An aspartate ringed by antibody light-chain side chains marks the binding site on the target, a Streptomyces Clp amino terminal domain-containing protein (pathogenicity island component). All structures and binding changes described here are computed predictions, not observations.

The target sequence is: MAADRTRRTPDRPLIRTPRYEQVLAEAERIAAGLGHDYVGVEHIFLAVLRDPAAVPTQVLAGIVDPVDVDEALSEVMRTYHR

The starting antibody Fv is: VH: QVQLVQSGAEVKKPGSSVKVSCKASGGTKSSDPVSWVRQAPGQGLEWMGWIILVNGSKNYAQKFQGRVIITADESSNTAYMELNSLKSEDTAVYYCAKQLYDFDDDSDKFSAKYEYIWGQGTMVTVSS VL: DIVLTQTPLSLPVSLGDQASISCRSSQSLVNILGISYLHWYLQKPGQSPKLLIYKASNRASGVPDRFSGSGSGTDFTLKISRVEAEDLGVYFCSQDLKQWRLTFGAGTKLELK

Co-folded model of the target and the binder:
């Protein structure tokens, strides 16, 4: 019988970190503040960008200020209706 | 309104250490960096380092690496700067400063303003 | 770390004069989005620094339009079109290009002749 390498599931549920939960909650808050009736990847990314404690945000800050990325994304999102 | 309130002036002897506190009030985010900056009398500003209160991430200026210890107590929204092996050259006003962003969530505008809020400063005098 | 060099260190003026202060950086302050991370502060005696210009040319809230900033990359200029008494003090340039690490110029004292 062939090895089952093409389909895998975790042996147990993954643990979500407090920062994971915080980012999801913040993404929903951002979407609501914008008057959006959905929450998407763009809201999650804004939540990460606005969190200097997040590892991705600190890495990004060595390249570009996350605030500038935020302003650029927020401008595009302002014209976006779903 | 956001305020940074620092501990009072201190007089220290050479070779000792000093620990200055900076308490944020008015609903600031503990995930934003708090910087320490000093200014010797009649001199310019020197950045010493920053800390993020929520997780203790920190970054030190090269000049102060090994002599400065920046810590935080998230529960009290307080950052601390400790400077060891004090010399007369360390006589200065020590400031904390925190970058603020103002995202306007009551309008159709998305904007962030670049601004630092400064504490009132703490005079540390090192003399024998 | 990035070094900022200000000139002049002292700038005597008469009220109503135009003033010009230079800041040069040891490295380019332009990020990948084309934004220069050079800022200008005014510090009056006994006070904390106050932001005047951010990201080379943007006036902070409440700053009069007689203040202007220009430049990109490594060379930056702050201009005051008509100096008023309230403009006297020490001007600093600063940068925070990467990882919120700050450096400051040595300062330029704007003072009456």
């Amino acid at each position: 019988m062939a090895a089952d390498r093409t389909r895998r599931t975790p042996d147990r549920p993954l643990i979500r970190t407090p920062r994971y939960e915080q980012v999801l909650a913040e993404a929903e808050r951002i979407a609501a503040g914008l008057g959006h009736d959905y929450v998407g990847v763009e809201h999650i990314f804004l939540a990460v960008l606005r969190d200097p404690a997040a590892v991705p945000t600190q890495v990004l800050a060595g390249i570009v200020d996350p605030v500038d990325v935020d302003e650029a994304l927020s401008e595009v999102m302002r014209t976006y209706h779903r | 309104q956001v305020q940074l309130v620092q501990s009072g002036a201190e007089v220290k002897k050479p070779g000792s250490s000093v620990k200055v506190s900076c308490k944020a009030s008015g609903g600031t985010k503990s995930s934003d960096p708090v910087s320490w900056v000093r200014q010797a009398p009649g001199q310019g500003l020197e950045w010493m380092g920053w800390i993020i209160l929520v997780n203790g991430s920190k970054n030190y200026a090269q000049k102060f690496q090994g002599r400065v210890i920046i810590t935080a107590d998230e529960s009290s929204n307080t950052a601390y700067m400790e400077l060891n092996s004090l010399k007369s050259e360390d006589t200065a006003v020590y400031y904390c400063a925190k970058q603020l962003y103002d995202f306007d969530d009551d309008s159709d505008k998305f904007s962030a303003k670049y601004e630092y809020i400064w504490g009132q400063g703490t005079m540390v005098t090192v003399s024998s | 770390d990035i070094v900022l060099t200000q000139t002049p260190l002292s700038l005597p003026v008469s009220l109503g004069d135009q003033a010009s202060i230079s800041c040069r950086s040891s490295q380019s302050l332009v990020n990948i989005l084309g934004i220069s991370y050079l800022h200008w502060y005014l510090q009056k005696p006994g006070q904390s620094p106050k932001l005047l210009i951010y990201k080379a040319s943007n006036r902070a809230s409440g700053v009069p339009d007689r203040f202007s900033g220009s430049g990109s990359g490594t060379d930056f200029t702050l201009k005051i079109s008509r100096v008023e008494a309230e403009d006297l003090g020490v001007y600093f340039c600063s940068q925070d290009l990467k990882q919120w690490r700050l450096t400051f110029g040595a300062g330029t004292k704007l003072e009456l002749k």

Binder residues carry H: or L: for the heavy or light chain and are numbered sequentially along each; target residues have no prefix. The aspartate, Asp68, lies in an acidic stretch with Asp65, Asp70 and Glu71. Each candidate is compared with the parent sequence, the best design up to that point.

The first candidate changes H:Val54 to Glu in CDR-H2 and L:Asn31 to Met in CDR-L1. The valine grazes Arg19 and Ala53, while the asparagine rests on Val64 and hydrogen-bonds to Asp68. The variant is predicted to perform worse than the parent sequence and is dropped. It cannot be placed reliably on the target. Methionine's inability to donate that hydrogen bond may matter, but either replacement could be responsible.

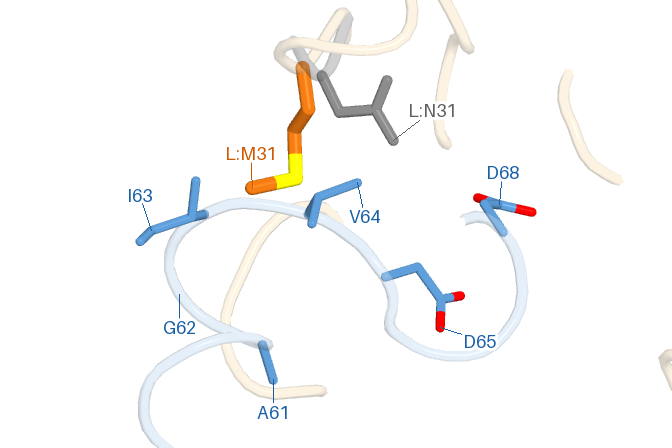
L:Asn31 to Met is shown near Val64, Asp65 and Asp68, with the old side chain gray, the new one orange and target residues blue. Each close-up shows one of several predicted models, with close polar atoms joined by dashes; the text counts only contacts that most of the models share.

H:Ser31 to Val alters a CDR-H1 residue that brushes Asp51, Pro52 and Ala53. The predicted binding outlook is negative, and serine stays. No dependable pose emerges, though a branched, nonpolar group may suit this partly polar loop poorly.

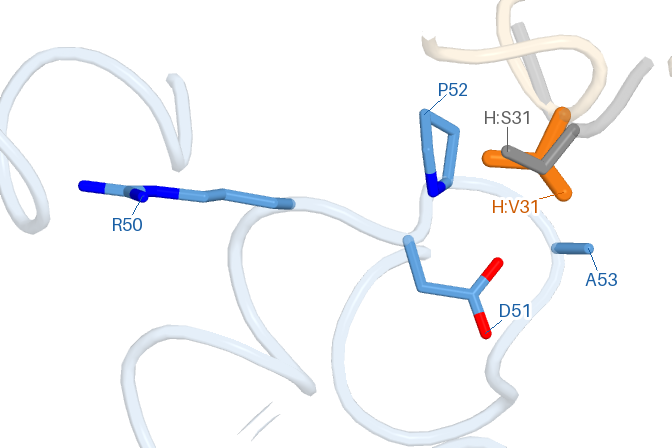
H:Ser31 to Val is overlaid beside Arg50, Asp51, Pro52 and Ala53.

L:Gln99 to Asn shortens a CDR-L3 residue that lies against Gly62 and shares a backbone hydrogen bond with Ala61. The replacement raises predicted affinity and enters the parent sequence. Asparagine keeps the Ala61 bond and adds one to the Gly62 backbone, although H:Phe110 loses contact with Ser74. The shorter side chain probably positions its amide better against the target's main chain.

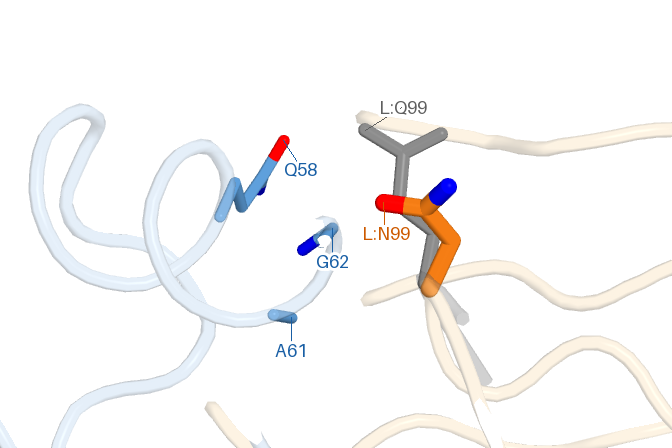
L:Gln99 to Asn is shown with Gln58, Ala61 and Gly62.

H:Phe110 to Tyr adds a hydroxyl to a CDR-H3 ring that sits against Val67 and Glu71. The modelled interaction is neither stronger nor weaker, so the parent sequence stands. The tyrosine lies on Ser74 instead, apparently trading one contact surface for a comparable one.

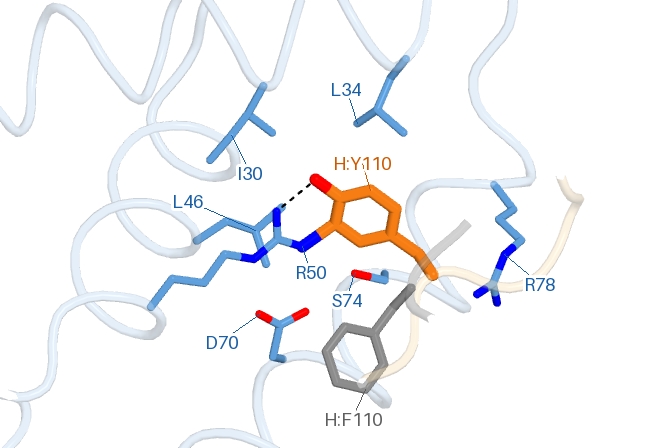
H:Phe110 to Tyr appears with Arg50, Asp70, Ser74 and Arg78.

L:Leu33 to Gly removes a CDR-L1 side chain that covers Val64 and Asp68. The computed interface is likely worse, and leucine is retained. The candidate has no trustworthy pose, but glycine plausibly gives up nonpolar contact while making the loop more flexible.

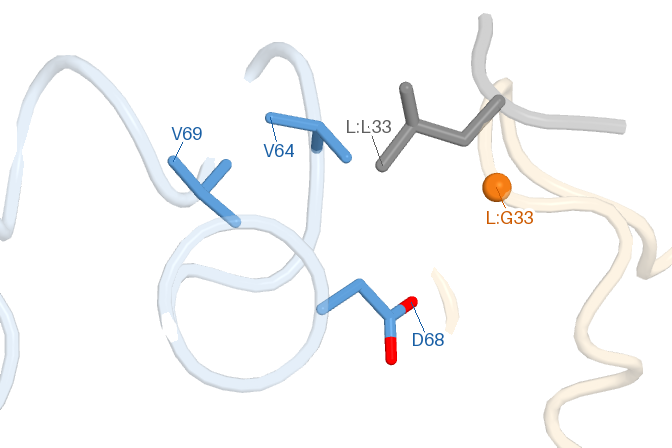
L:Leu33 to Gly is shown beside Val64, Asp68 and Val69.

H:Tyr114 to Arg changes a CDR-H3 residue with no lasting target contact. This candidate is predicted to bind more tightly and becomes the parent sequence. Arginine forms a salt bridge with Asp65, and H:Phe110 regains Ser74. Because Asp65 lies close to the binder's own L:Asp96, the positive charge may also ease repulsion between the two carboxylates.

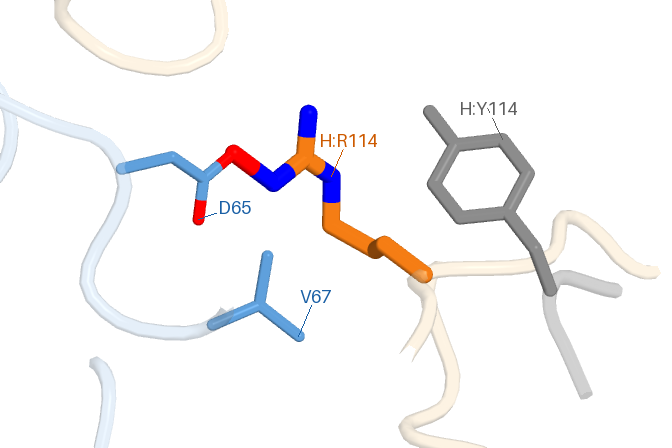
H:Tyr114 to Arg is overlaid beside Asp65 and Val67.

The next candidate combines H:Phe110 to Tyr with L:Tyr37 to His in CDR-L1. The phenylalanine now touches Glu71 and Ser74; L:Tyr37 lies against Asp65 and Asp68 and hydrogen-bonds to the latter. The variant is predicted to perform far better, and both replacements are carried forward.

H:Tyr110 hydrogen-bonds to Arg50, lies along Glu71, Ser74 and Glu75, and makes a backbone hydrogen bond with Glu75. L:His37 preserves its predecessor's contacts with a smaller ring. Elsewhere, H:Asp105 gains a salt bridge with Arg78 and L:Leu33 reaches Val69, while H:Phe103 leaves Asp70. Broader engagement of the target's last helix may explain the gain. Neither replacement can take sole credit, however: H:Tyr110 alone is neutral in the earlier background, which lacks H:Arg114, and the histidine is never tried separately.

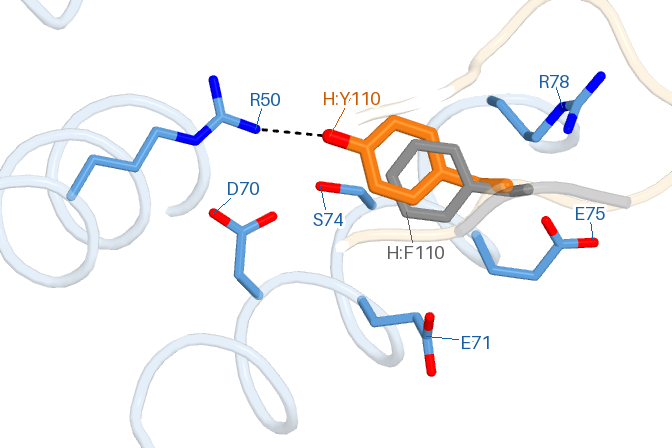
H:Phe110 to Tyr is shown among Arg50, Glu71, Ser74, Glu75 and Arg78.

H:Ser31 to Asn revisits the serine at the fringe of Arg19, Asp51, Pro52 and Ala53. The predicted effect on binding is neutral, and serine remains. Asparagine hydrogen-bonds to Asp51, perhaps only repaying the cost of displacing water. Together with the valine result, this suggests a preference for small polar residues here.

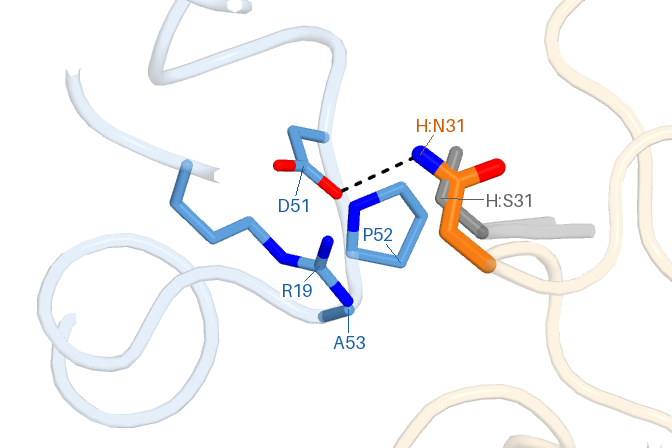
H:Ser31 to Asn appears with Arg19, Asp51, Pro52 and Ala53.

H:Asp32 to Asn in CDR-H1 is paired with H:Gly56 to Asp in CDR-H2. The original aspartate skims Pro52, and the glycine has no stable partner. Introducing both leaves expected affinity about the same, and neither is kept. The contacts are likewise unchanged, so the charge seems merely to move between peripheral positions.

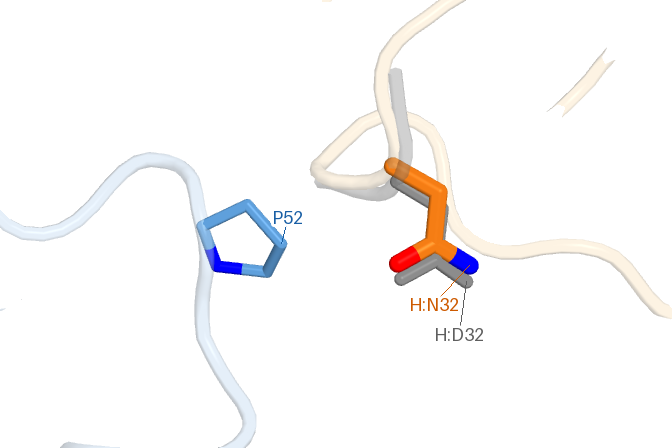
H:Asp32 to Asn is shown next to Pro52.

Within CDR-H3, H:Lys109 to Arg accompanies H:Ala112 to Val. The original residues make backbone hydrogen bonds with Arg78 and Glu71, respectively. The modelled interaction is of similar strength, and the parent sequence is unchanged. Arginine only grazes Arg78, whereas valine keeps the Glu71 bond and nestles against Val67, Asp70 and Glu71. The extra packing brings no evident net benefit.

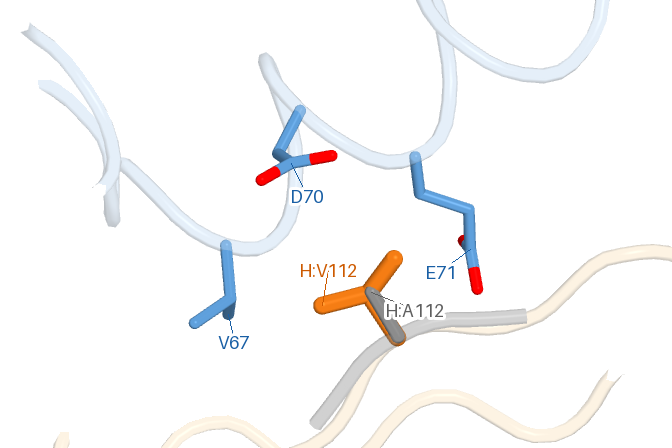
H:Ala112 to Val is shown with Val67, Asp70 and Glu71.

H:Phe103 to Tyr modifies a CDR-H3 ring that now lacks a consistent target contact. The computed interface is about as good as before, and phenylalanine stays. Tyrosine leans on Arg50, H:Lys29 hydrogen-bonds to the Arg50 backbone, and H:Tyr101 meets Pro66. The contacts do not explain why no gain follows.

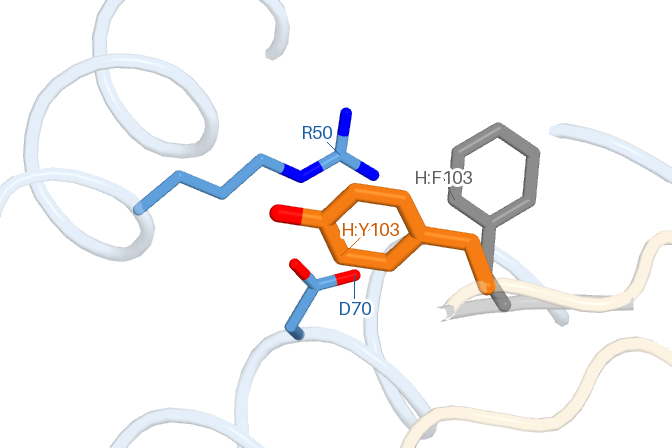
H:Phe103 to Tyr appears beside Arg50 and Asp70.

Another candidate joins H:Arg114 to Ser with L:Ile35 to Thr in CDR-L1. The arginine pairs with Asp65, and the isoleucine rests on Asp68. Binding is predicted to be looser, so both replacements are discarded. Threonine still touches Asp68, but serine finds no steady partner. Contacts also shift elsewhere: among other changes, H:Asp105 switches from Arg78 to Arg50 and H:Tyr110 loses its backbone bond with Glu75. The missing Asp65 salt bridge is a plausible cause, consistent with the earlier gain from arginine, although threonine may contribute.

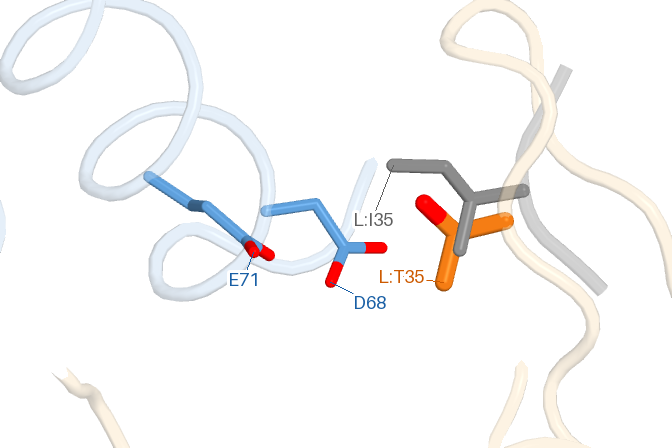
L:Ile35 to Thr is shown with Asp68 and Glu71.

H:Lys109 to Arg is then made alone, at the residue with a backbone bond to Arg78. The variant is predicted to perform on par with the parent sequence and is not adopted. Arginine merely brushes Glu75 and Arg78, suggesting that the lost bond contributes little.

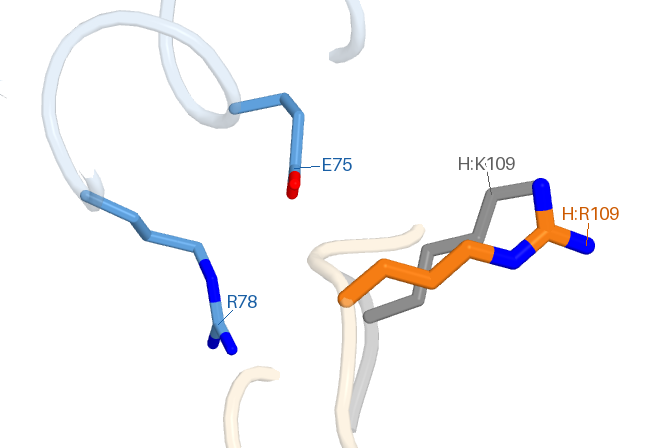
H:Lys109 to Arg appears near Glu75 and Arg78.

H:Asp105 to Glu lengthens the CDR-H3 side chain that pairs with Arg78. The predicted binding outlook is neutral, and aspartate is retained. Glutamate gives up the salt bridge and only just reaches Leu34, so this ion pair appears dispensable.

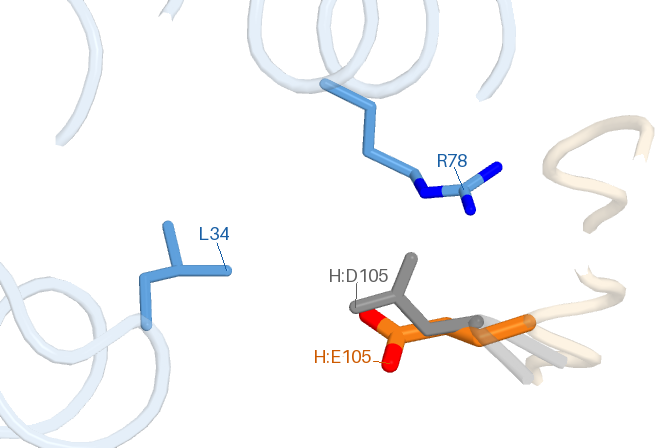
H:Asp105 to Glu is shown with Leu34 and Arg78.

L:Ile32 to Leu moves the branch point of a CDR-L1 side chain lying on Val64. The replacement maintains computed affinity and is not carried forward. Leucine makes only glancing contact with Ile63, which implies that exact packing here matters little.

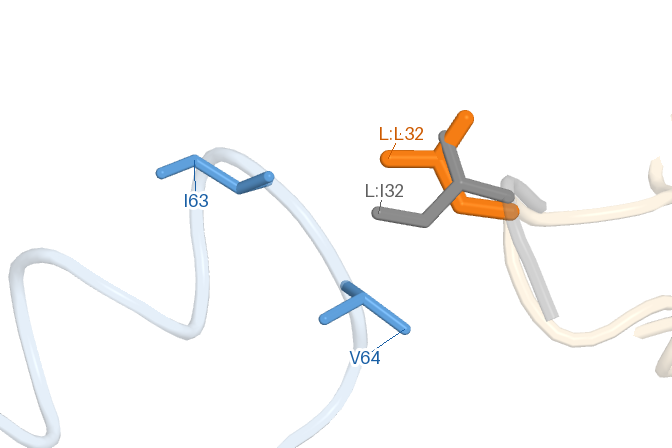
L:Ile32 to Leu appears beside Ile63 and Val64.

H:Ala112 to Val is also made alone, where alanine has a backbone bond with Glu71. The predicted interaction is neither stronger nor weaker, and alanine stays. Valine presses on Glu71 without that bond. Among other shifts, H:Asp105 turns from Arg78 to Arg50, H:Phe103 regains Asp70 and H:Tyr110 loses its Glu75 backbone bond, changes that may roughly cancel.

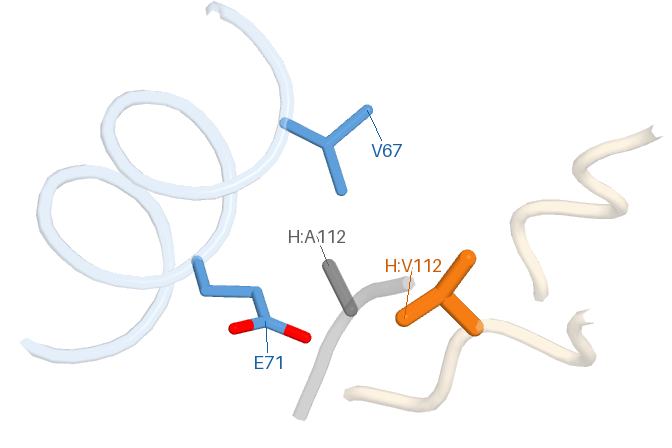
H:Ala112 to Val is shown against Val67 and Glu71.

The best design overall carries L:Gln99 to Asn, H:Tyr114 to Arg, H:Phe110 to Tyr and L:Tyr37 to His. It is predicted to bind far better than the starting design, with moderate confidence in the modelled interface.

Its sequence is: VH: QVQLVQSGAEVKKPGSSVKVSCKASGGTKSSDPVSWVRQAPGQGLEWMGWIILVNGSKNYAQKFQGRVIITADESSNTAYMELNSLKSEDTAVYYCAKQLYDFDDDSDKYSAKREYIWGQGTMVTVSS VL: DIVLTQTPLSLPVSLGDQASISCRSSQSLVNILGISHLHWYLQKPGQSPKLLIYKASNRASGVPDRFSGSGSGTDFTLKISRVEAEDLGVYFCSQDLKNWRLTFGAGTKLELK

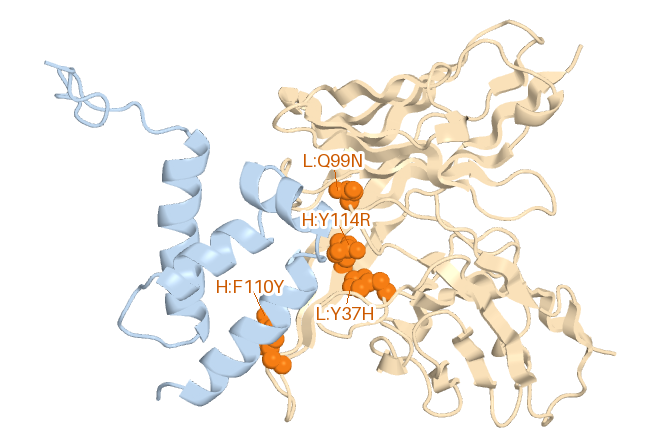
The whole final complex shows the target in pale blue, the binder in pale orange and the side chains that differ from the start as orange spheres.

The predictions favor a binder that meets the target's acidic stretch with positive charges and hydrogen-bond donors: H:Arg114 at Asp65, and L:Asn31, L:His37 and L:Lys55 around Asp68. They favor a short amide at L:99 beside the Gly62 backbone, nonpolar bulk at L:33 over Val64, and, in combination with L:His37, a tyrosine at H:110 that spans Arg50 and the last helix. L:Trp100, H:Pro33 and H:Ile52 supply packing around Pro52, though none is varied.

Modelled binding suffers with glycine at L:33 or valine at H:31, and with the paired replacements that remove L:Asn31 or H:Arg114. Conservative replacements at H:103, H:105, H:109, H:112 and L:32 are tolerated but bring no predicted gain, even when they add contacts.